The target is a DinB family protein from Ureibacillus.

Target sequence: MDKNKEKILIYFENSVGFVNKLSKLSDQEWQSLTENGKWTVAGIIVHFISLDAFVLHHRVPYFKKGGVFPKEPDKDKIKHQSLIESKIRKKEDVIEQFILGRRSLIVAINNLEDELWKKNYKINSASYTISKYFSEYIDYDIKLFHKIKKAINLK

Starting minibinder: DERILELFSRRELNRLFRQFLQMLRTFERAFPGADPDDVDSYRSPDDLPPDVRERFLFFLEAALQARRQ

Predicted structure:
């Protein structure tokens, strides 16, 4: 097993555990604004659901079958739509959907055979390994989790 | 392996299928026009194209792992 594959899977497993604990937030905390007043905790979790779905449907299969990778989504448009959706969905339903979606991504990543981790892929005119792709995904993910932790007074 | 479908009751499978479709709809709403898949046309797992069905099977495996937590 690639050493980076194990680290990537461990991160995603830990993120599932963290979001599962958010079920204990009050509705006020769940809808609390993060830095600059543009994000809520709920909005960020719905945002993760959309990004995980994109990776599951438009990145993982292309590592396996090849071809032209679909273009990168506009994260600002996803953020806006995620905020709208987060206002009408129940906290428990959003958390359950996040957990199932991210665990399915964990399964999909684990099913990427070791040979694929050695290959280079062209995505949006840049060269990636699978490891580099997920490391960058995780970096963005961590920035958003820090916003959540700050909004709910966690260290 | 599609044998995982047999590990769920019909009621459980229908609930998980609806949750999977909700995940796809959340994606579609965030990416208007990015993928022309018609999520609303999927009535059962048999309606899923092969690559989408594979992702549903991953979703079922995730559901089994969640039960063991």
């Amino acid at each position: 097993m690639d050493k980076n594959k194990e680290k990537i899977l461990i991160y995603f497993e830990n993120s599932v555990g963290f979001v599962n604990k958010l079920s204990k937030l009050s509705d006020q905390e769940w809808q609390s604004l993060t830095e600059n007043g543009k994000w809520t905790v709920a909005g960020i979790i719905v945002h993760f659901i959309s990004l995980d779905a994109f990776v599951l449907h438009h990145r993982v299969p292309y590592f396996k079958k090849g071809g032209v990778f679909p273009k990168e989504p506009d994260k600002d448009k996803i953020k806006h739509q995620s905020l709208i959706e987060s206002k009408i969905r129940k906290k428990e339903d959003v958390i359950e959907q996040f957990i199932l979606g991210r665990r399915s991504l964990i399964v999909a990543i684990n099913n990427l055979e070791d040979e694929l981790w050695k290959k280079n892929y062209k995505i949006n005119s840049a060269s990636y390994t699978i490891s580099k792709y997920f490391s960058e995904y995780i970096d963005y993910d961590i920035k958003l989790f820090h916003k959540i932790k700050k909004a709910i007074n966690l260290k | 392996d599609e044998r995982i479908l047999e590990l769920f009751s019909r009621r459980e499978l229908n609930r998980l299928f609806r949750q999977f479709l909700q995940m796809l709809r959340t994606f579609e709403r965030a990416f208007p026009g990015a993928d022309p898949d018609d999520v609303d046309s999927y009535r059962s797992p048999d309606d899923l194209p092969p690559d989408v069905r594979e992702r549903f099977l991953f979703f079922l495996e995730a559901a089994l792992q969640a039960r063991r937590q």

All structures and binding effects described here are inferred by computation, not observed at the bench.

The first swap is F59E, in the binder's third helix, where Phe59 rests against the target's Leu100. It leaves the binder far weaker in prediction, and the complex no longer settles into a convincing arrangement. Presumably a carboxylate is expensive to bury against leucine and cannot replace the ring's hydrophobic contact. The starting design remains the current lead.

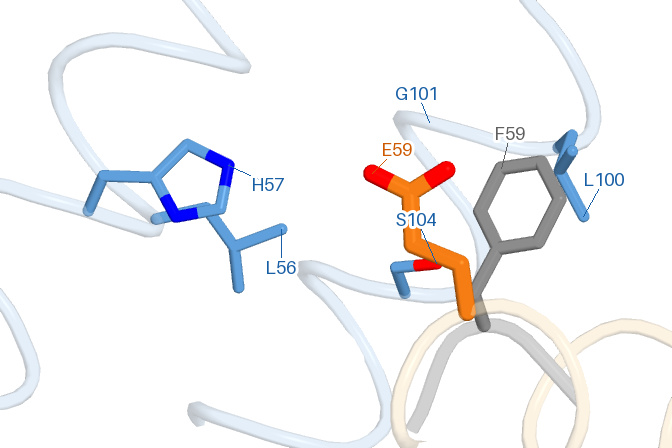
F59E near the target's Leu100 and Ser104, with the old side chain gray, the new one orange and target residues blue. Dashes in these pictures mark polar contacts in a single prediction; the discussion ignores those that don't recur across predictions.

A30V enlarges a second-helix alanine that touches the target's Ile78. This variant is predicted to bind on par with the current lead. Valine also reaches the target's Lys77 and Gln81, but the binder's Thr26 and Arg29 give up some packing, so the changes may cancel. Ala30 stays.

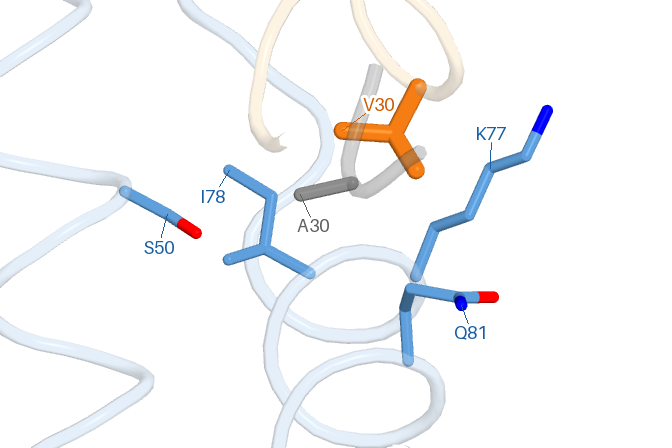
A30V beside the target's Lys77, Ile78 and Gln81.

M23I replaces a second-helix methionine that only brushes its surroundings, including the target's Ile49, Ala53 and Gln97. The way I read the prediction, it is a gain for binding. Isoleucine sits firmly against Ile49 and Gln97, although the binder's Thr26 loses its hydrogen bond to Glu85. A compact, less flexible hydrophobe probably fits this spot better, and the variant becomes the current lead.

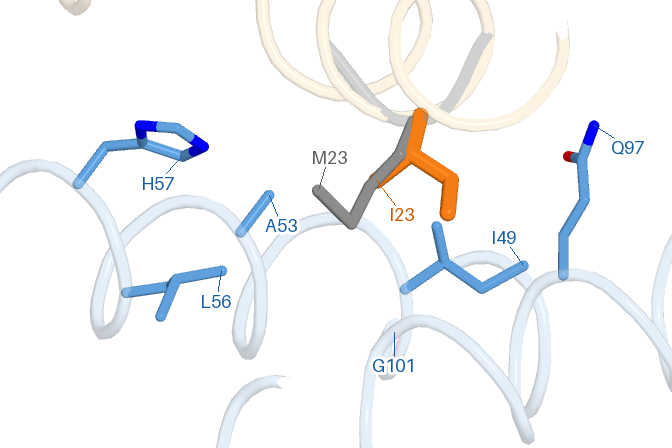
M23I among the target's Ile49, Ala53 and Gln97.

Further along that helix, R29T removes an arginine that forms a salt bridge with the target's Glu85. Evaluated computationally, it hurts binding badly, and no reliable complex emerges. Threonine has neither the charge nor the reach for that pairing, which suggests the bridge is an important anchor. Arg29 is kept.

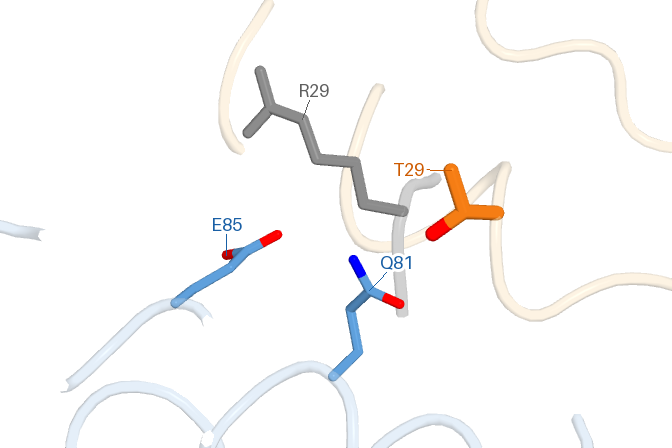
R29T opposite the target's Gln81 and Glu85.

A30V/A62I enlarges two binder alanines: Ala30, now only grazing the target's Ser50, Ile78 and Gln81, and Ala62, which lies against its Arg103 from the third helix. The pair leaves the binder with much weaker predicted binding and no trustworthy placement, so it is dropped. Since A30V was harmless in the starting design, I suspect crowding at position 62, though that swap is never tried alone.

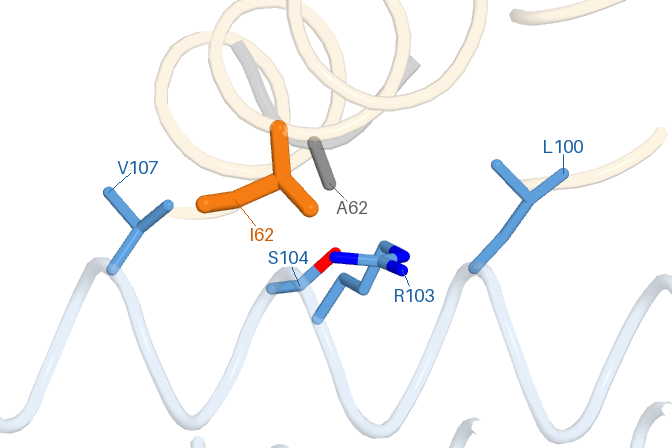
A62I near the target's Leu100, Arg103, Ser104 and Val107, with the variant laid onto the earlier design's pose.

F59A/E61T shortens two third-helix side chains, Phe59 on the target's Leu100 and Glu61 on its Val107. This variant is expected to bind far more weakly than the current lead, and is discarded. Its position on the target is uncertain. Losing the ring would fit with the F59E result, but threonine, a poor helix former, may contribute too.

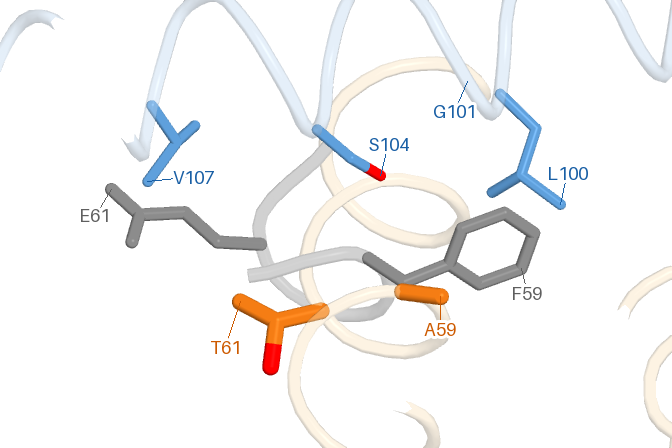
F59A/E61T facing the target's Leu100, Ser104 and Val107.

A63K lengthens a third-helix alanine that just grazes the target's Leu100. I read it as a predicted loss for binding, again without a dependable model of the complex. A long, charged side chain may be hard to accommodate beside that leucine. Ala63 stays.

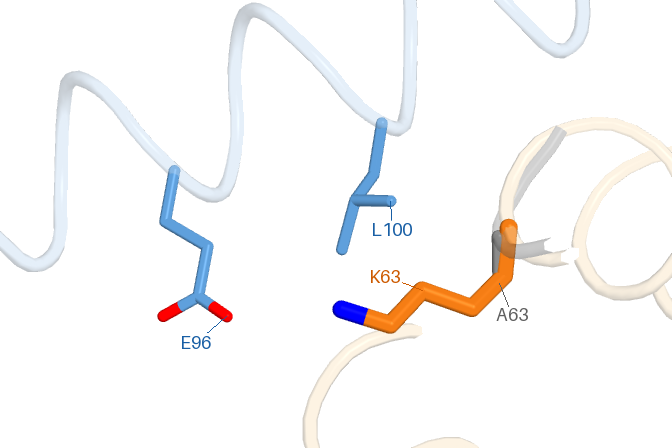
A63K near the target's Glu96 and Leu100.

R55N shortens a third-helix arginine that lies across the target's Leu56, His57 and Pro61 and hydrogen-bonds to His57. In the calculation, it helps binding. Asparagine keeps the His57 bond and adds one to the backbone of Leu56, while the binder's Asp51 picks up a salt bridge with Lys65. The short amide probably satisfies these nearby partners with less flexibility to give up. This is now the current lead.

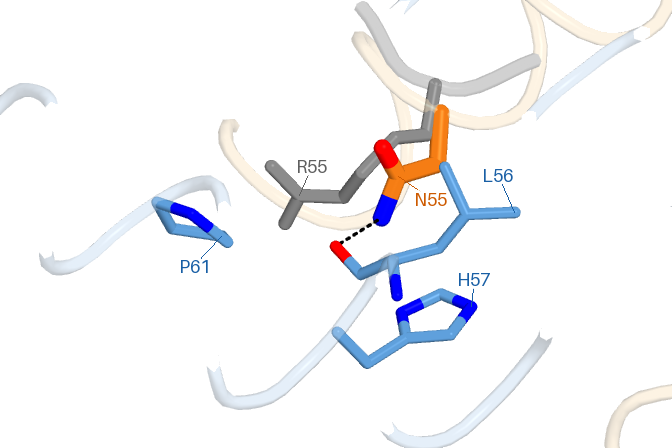
R55N beside the target's Leu56, His57 and Pro61.

F58L/A66E stays in the third helix, where Phe58 covers the target's Ser104, Val107 and Ala108, and Ala66 has no lasting partner. The swaps leave the binder stronger in prediction. Leucine retains Ser104 and Val107, while glutamate lies along Ile99 and Leu100 and forms a salt bridge with Arg103. The binder's bridges to Lys64 and Lys65 drop out. Extending the interface to Arg103 is an attractive explanation, but the swaps cannot be credited separately. Both carry forward.

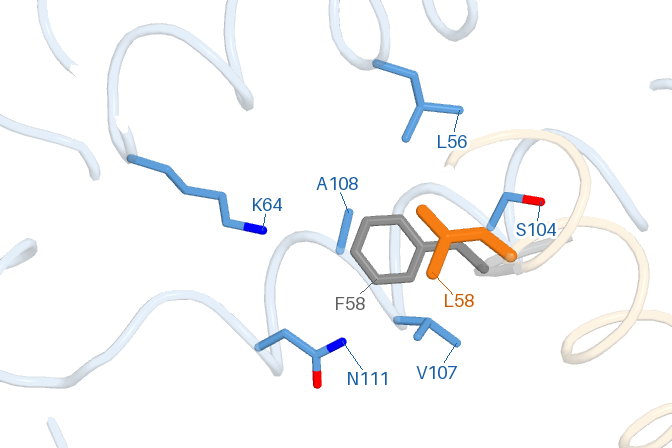
F58L against the target's Ser104, Val107 and Ala108.

Q19R/A30L alters the second helix, where Gln19 now hydrogen-bonds to the target's Asp93, Glu96 and Gln97, and Ala30 touches its Ile78. The variant is predicted to bind more weakly than the current lead. Yet arginine forms salt bridges with Asp93 and Glu96, and leucine reaches both Ile78 and Gln81. Position 19 does lose Gln97, and the binder's Phe59 loses a backbone hydrogen bond to Ser104, but the contacts offer no clear explanation. Neither swap is kept.

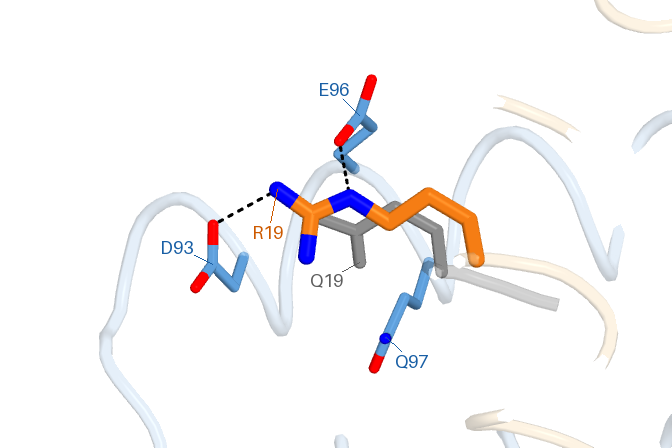
Q19R facing the target's Asp93, Glu96 and Gln97.

F27I/A63I changes the second helix's Phe27, nestled among the target's Ala53, Phe54, His57 and His58, along with Ala63, now against its Leu100. To my eye, the prediction is a large loss for binding, with no credible docking, so the pair is set aside. Isoleucine may be a poor substitute for a flat ring among those aromatics, or too bulky at position 63, where lysine also fared poorly.

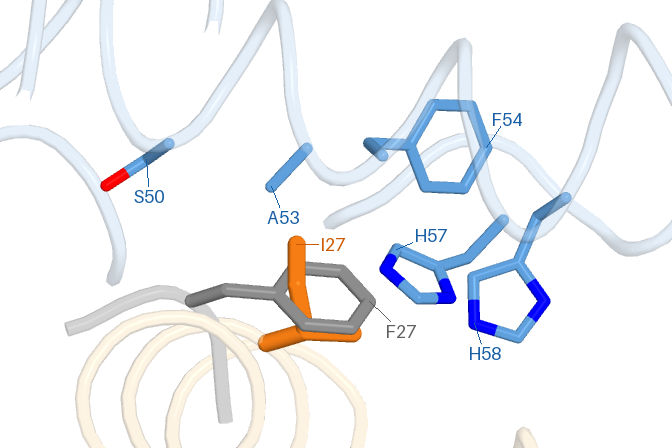
F27I among the target's Ala53, Phe54, His57 and His58.

F27Y/Q69F adds a hydroxyl to that same ring and replaces the binder's terminal Gln69, which skims the target's Arg103. As computed, the pair neither helps nor hurts binding. Tyrosine preserves the ring's contacts and hydrogen-bonds to His58, but the binder's Leu24 slips off His57, and Phe69 finds no stable partner. The current lead is unchanged.

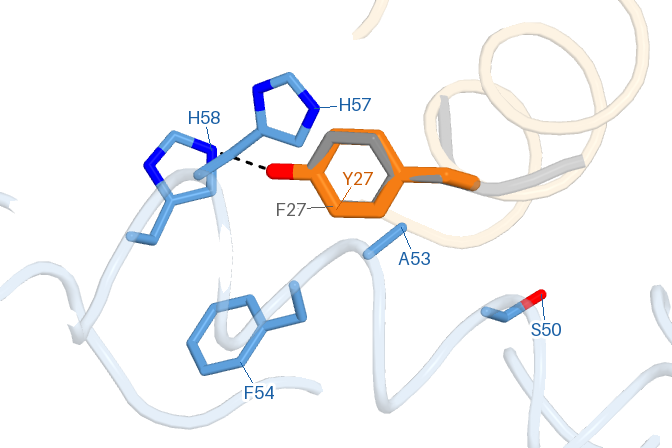
F27Y with the target's Ala53, Phe54, His57 and His58.

A34E puts a charge on a binder loop residue with no regular target contact. It leaves the binder equally good in prediction and is not adopted. Glutamate finds no partner either, probably because this position is too far from the target to matter.

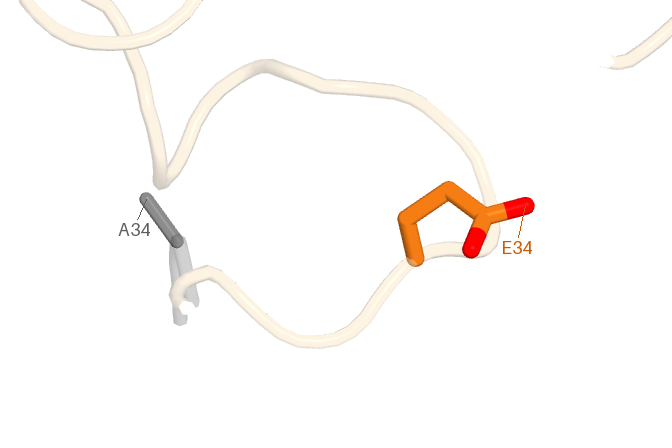
A34E, with the old binder laid onto the new pose and no target residue close enough to draw.

Next comes F27Y alone, at the ring lying between the target's Phe54 and histidines. This variant is expected to bind about as well as the current lead. The His58 hydrogen bond appears again, but the binder's Leu24 loses His57 and its Asn55 loses the Leu56 backbone, perhaps offsetting the addition. Evidently Q69F made little difference earlier. Phe27 stays.

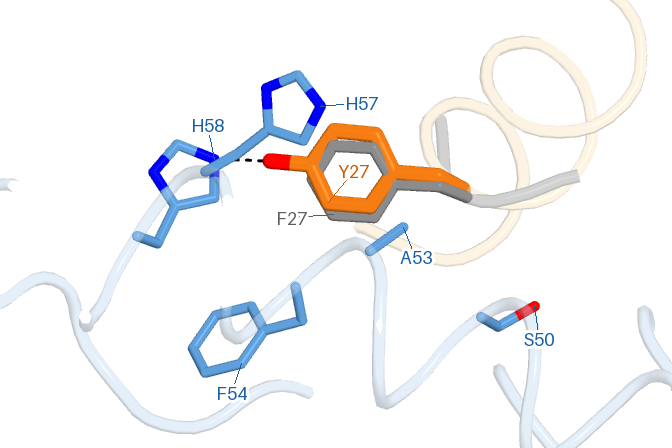
F27Y on its own, beside the target's Phe54, His57 and His58.

F31E/E61D replaces the binder's loop residue Phe31, which leans on the target's Phe54 and Pro73, and shortens Glu61 against its Val107. The way I see the prediction, this is a non-event for binding, and neither swap is retained. Glu31 makes no lasting contact and Asp61 only brushes Val107. Both original contacts therefore look dispensable, perhaps because they are peripheral.

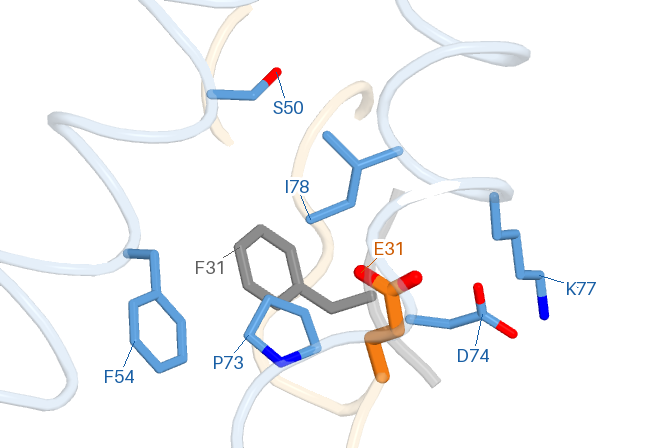
F31E near the target's Phe54, Pro73 and Ile78.

Q19I/Q22I replaces two second-helix glutamines: Gln19, hydrogen-bonded to the target's Asp93, Glu96 and Gln97, and Gln22, which touches its Arg89 and bonds to Gln97. In the computed comparison, the pair helps binding. Ile19 meets Leu100, whereas Ile22 only skirts Arg89 and Gln97. The binder's Thr26 settles against Ile49 and Arg89, and its Glu54 regains Lys64, although some third-helix contacts with Ser104 and Leu100 fade. Hydrophobic packing may be worth more here than exposed hydrogen bonds, though neither swap is isolated. The variant becomes the current lead.

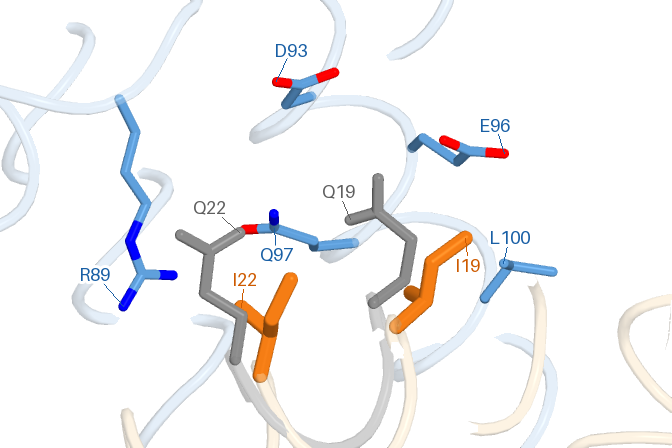
Q19I/Q22I near the target's Arg89, Asp93, Glu96, Gln97 and Leu100.

R15M/Q65A removes the second helix's Arg15, salt-bridged to the target's Glu96, and trims the third helix's Gln65, which lightly touches its Arg103 and Val107. This leaves the binder weaker in prediction, and both swaps are dropped. Neither new residue holds a target contact. The missing salt bridge is the likelier cause, though Q65A may share responsibility.

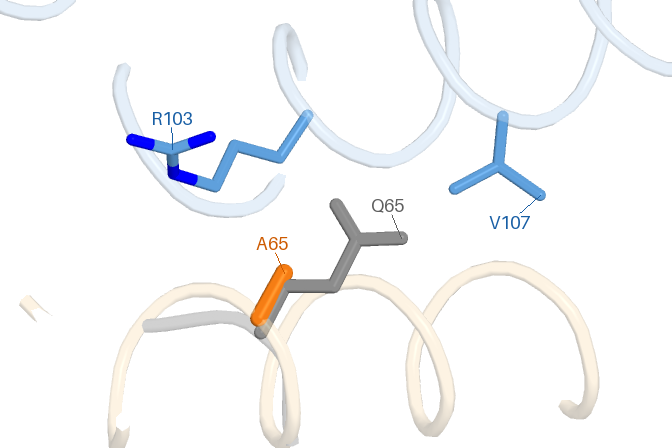
Q65A near the target's Arg103 and Val107.

The best design overall carries Q19I/Q22I/M23I/R55N/F58L/A66E. It is predicted to bind far better than the start, with a confidently modelled interface.

Final sequence: DERILELFSRRELNRLFRIFLIILRTFERAFPGADPDDVDSYRSPDDLPPDVRENFLLFLEAALQERRQ

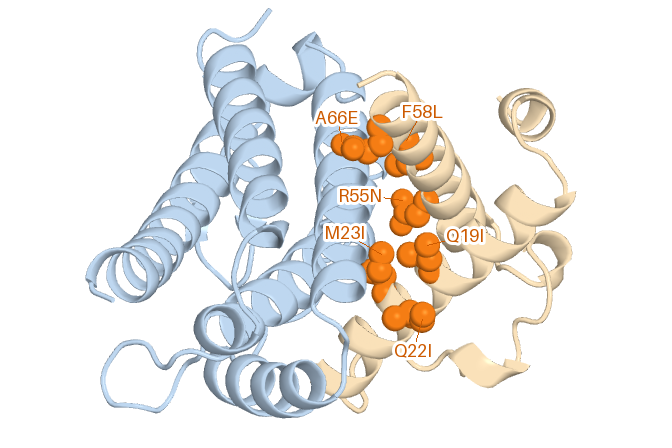
The whole final complex, with the target pale blue, the binder pale orange and side chains that differ from the start as orange spheres.

For this target, the predictions favor a hydrophobic center presented by the binder's second and third helices. That means Phe59 and Ile19 against the target's Leu100, a compact Ile23 against Ile49 and Gln97, and an aromatic ring at position 27, phenylalanine or tyrosine, among Ala53, Phe54, His57 and His58. Leucine suffices at position 58, over Val107 and Ala108. At position 55, they favor a short amide that can bond to His57 and the Leu56 backbone.

Around that center, they favor complementary charges: the binder's Arg29 with the target's Glu85, Arg15 with Glu96, and Glu66 with Arg103. The evidence is most direct for Arg29, since the others changed only alongside another swap. Binder positions 31, 34 and 69 appear forgiving, and position 30 tolerates valine.

The predictions argue against losing the rings at binder positions 27 and 59, removing the arginines at 15 and 29, or adding bulk at 62 and 63, although several of those warnings rest on paired swaps. Extra salt bridges or hydrogen bonds alone do not guarantee better predicted binding, as Q19R/A30L and F27Y show.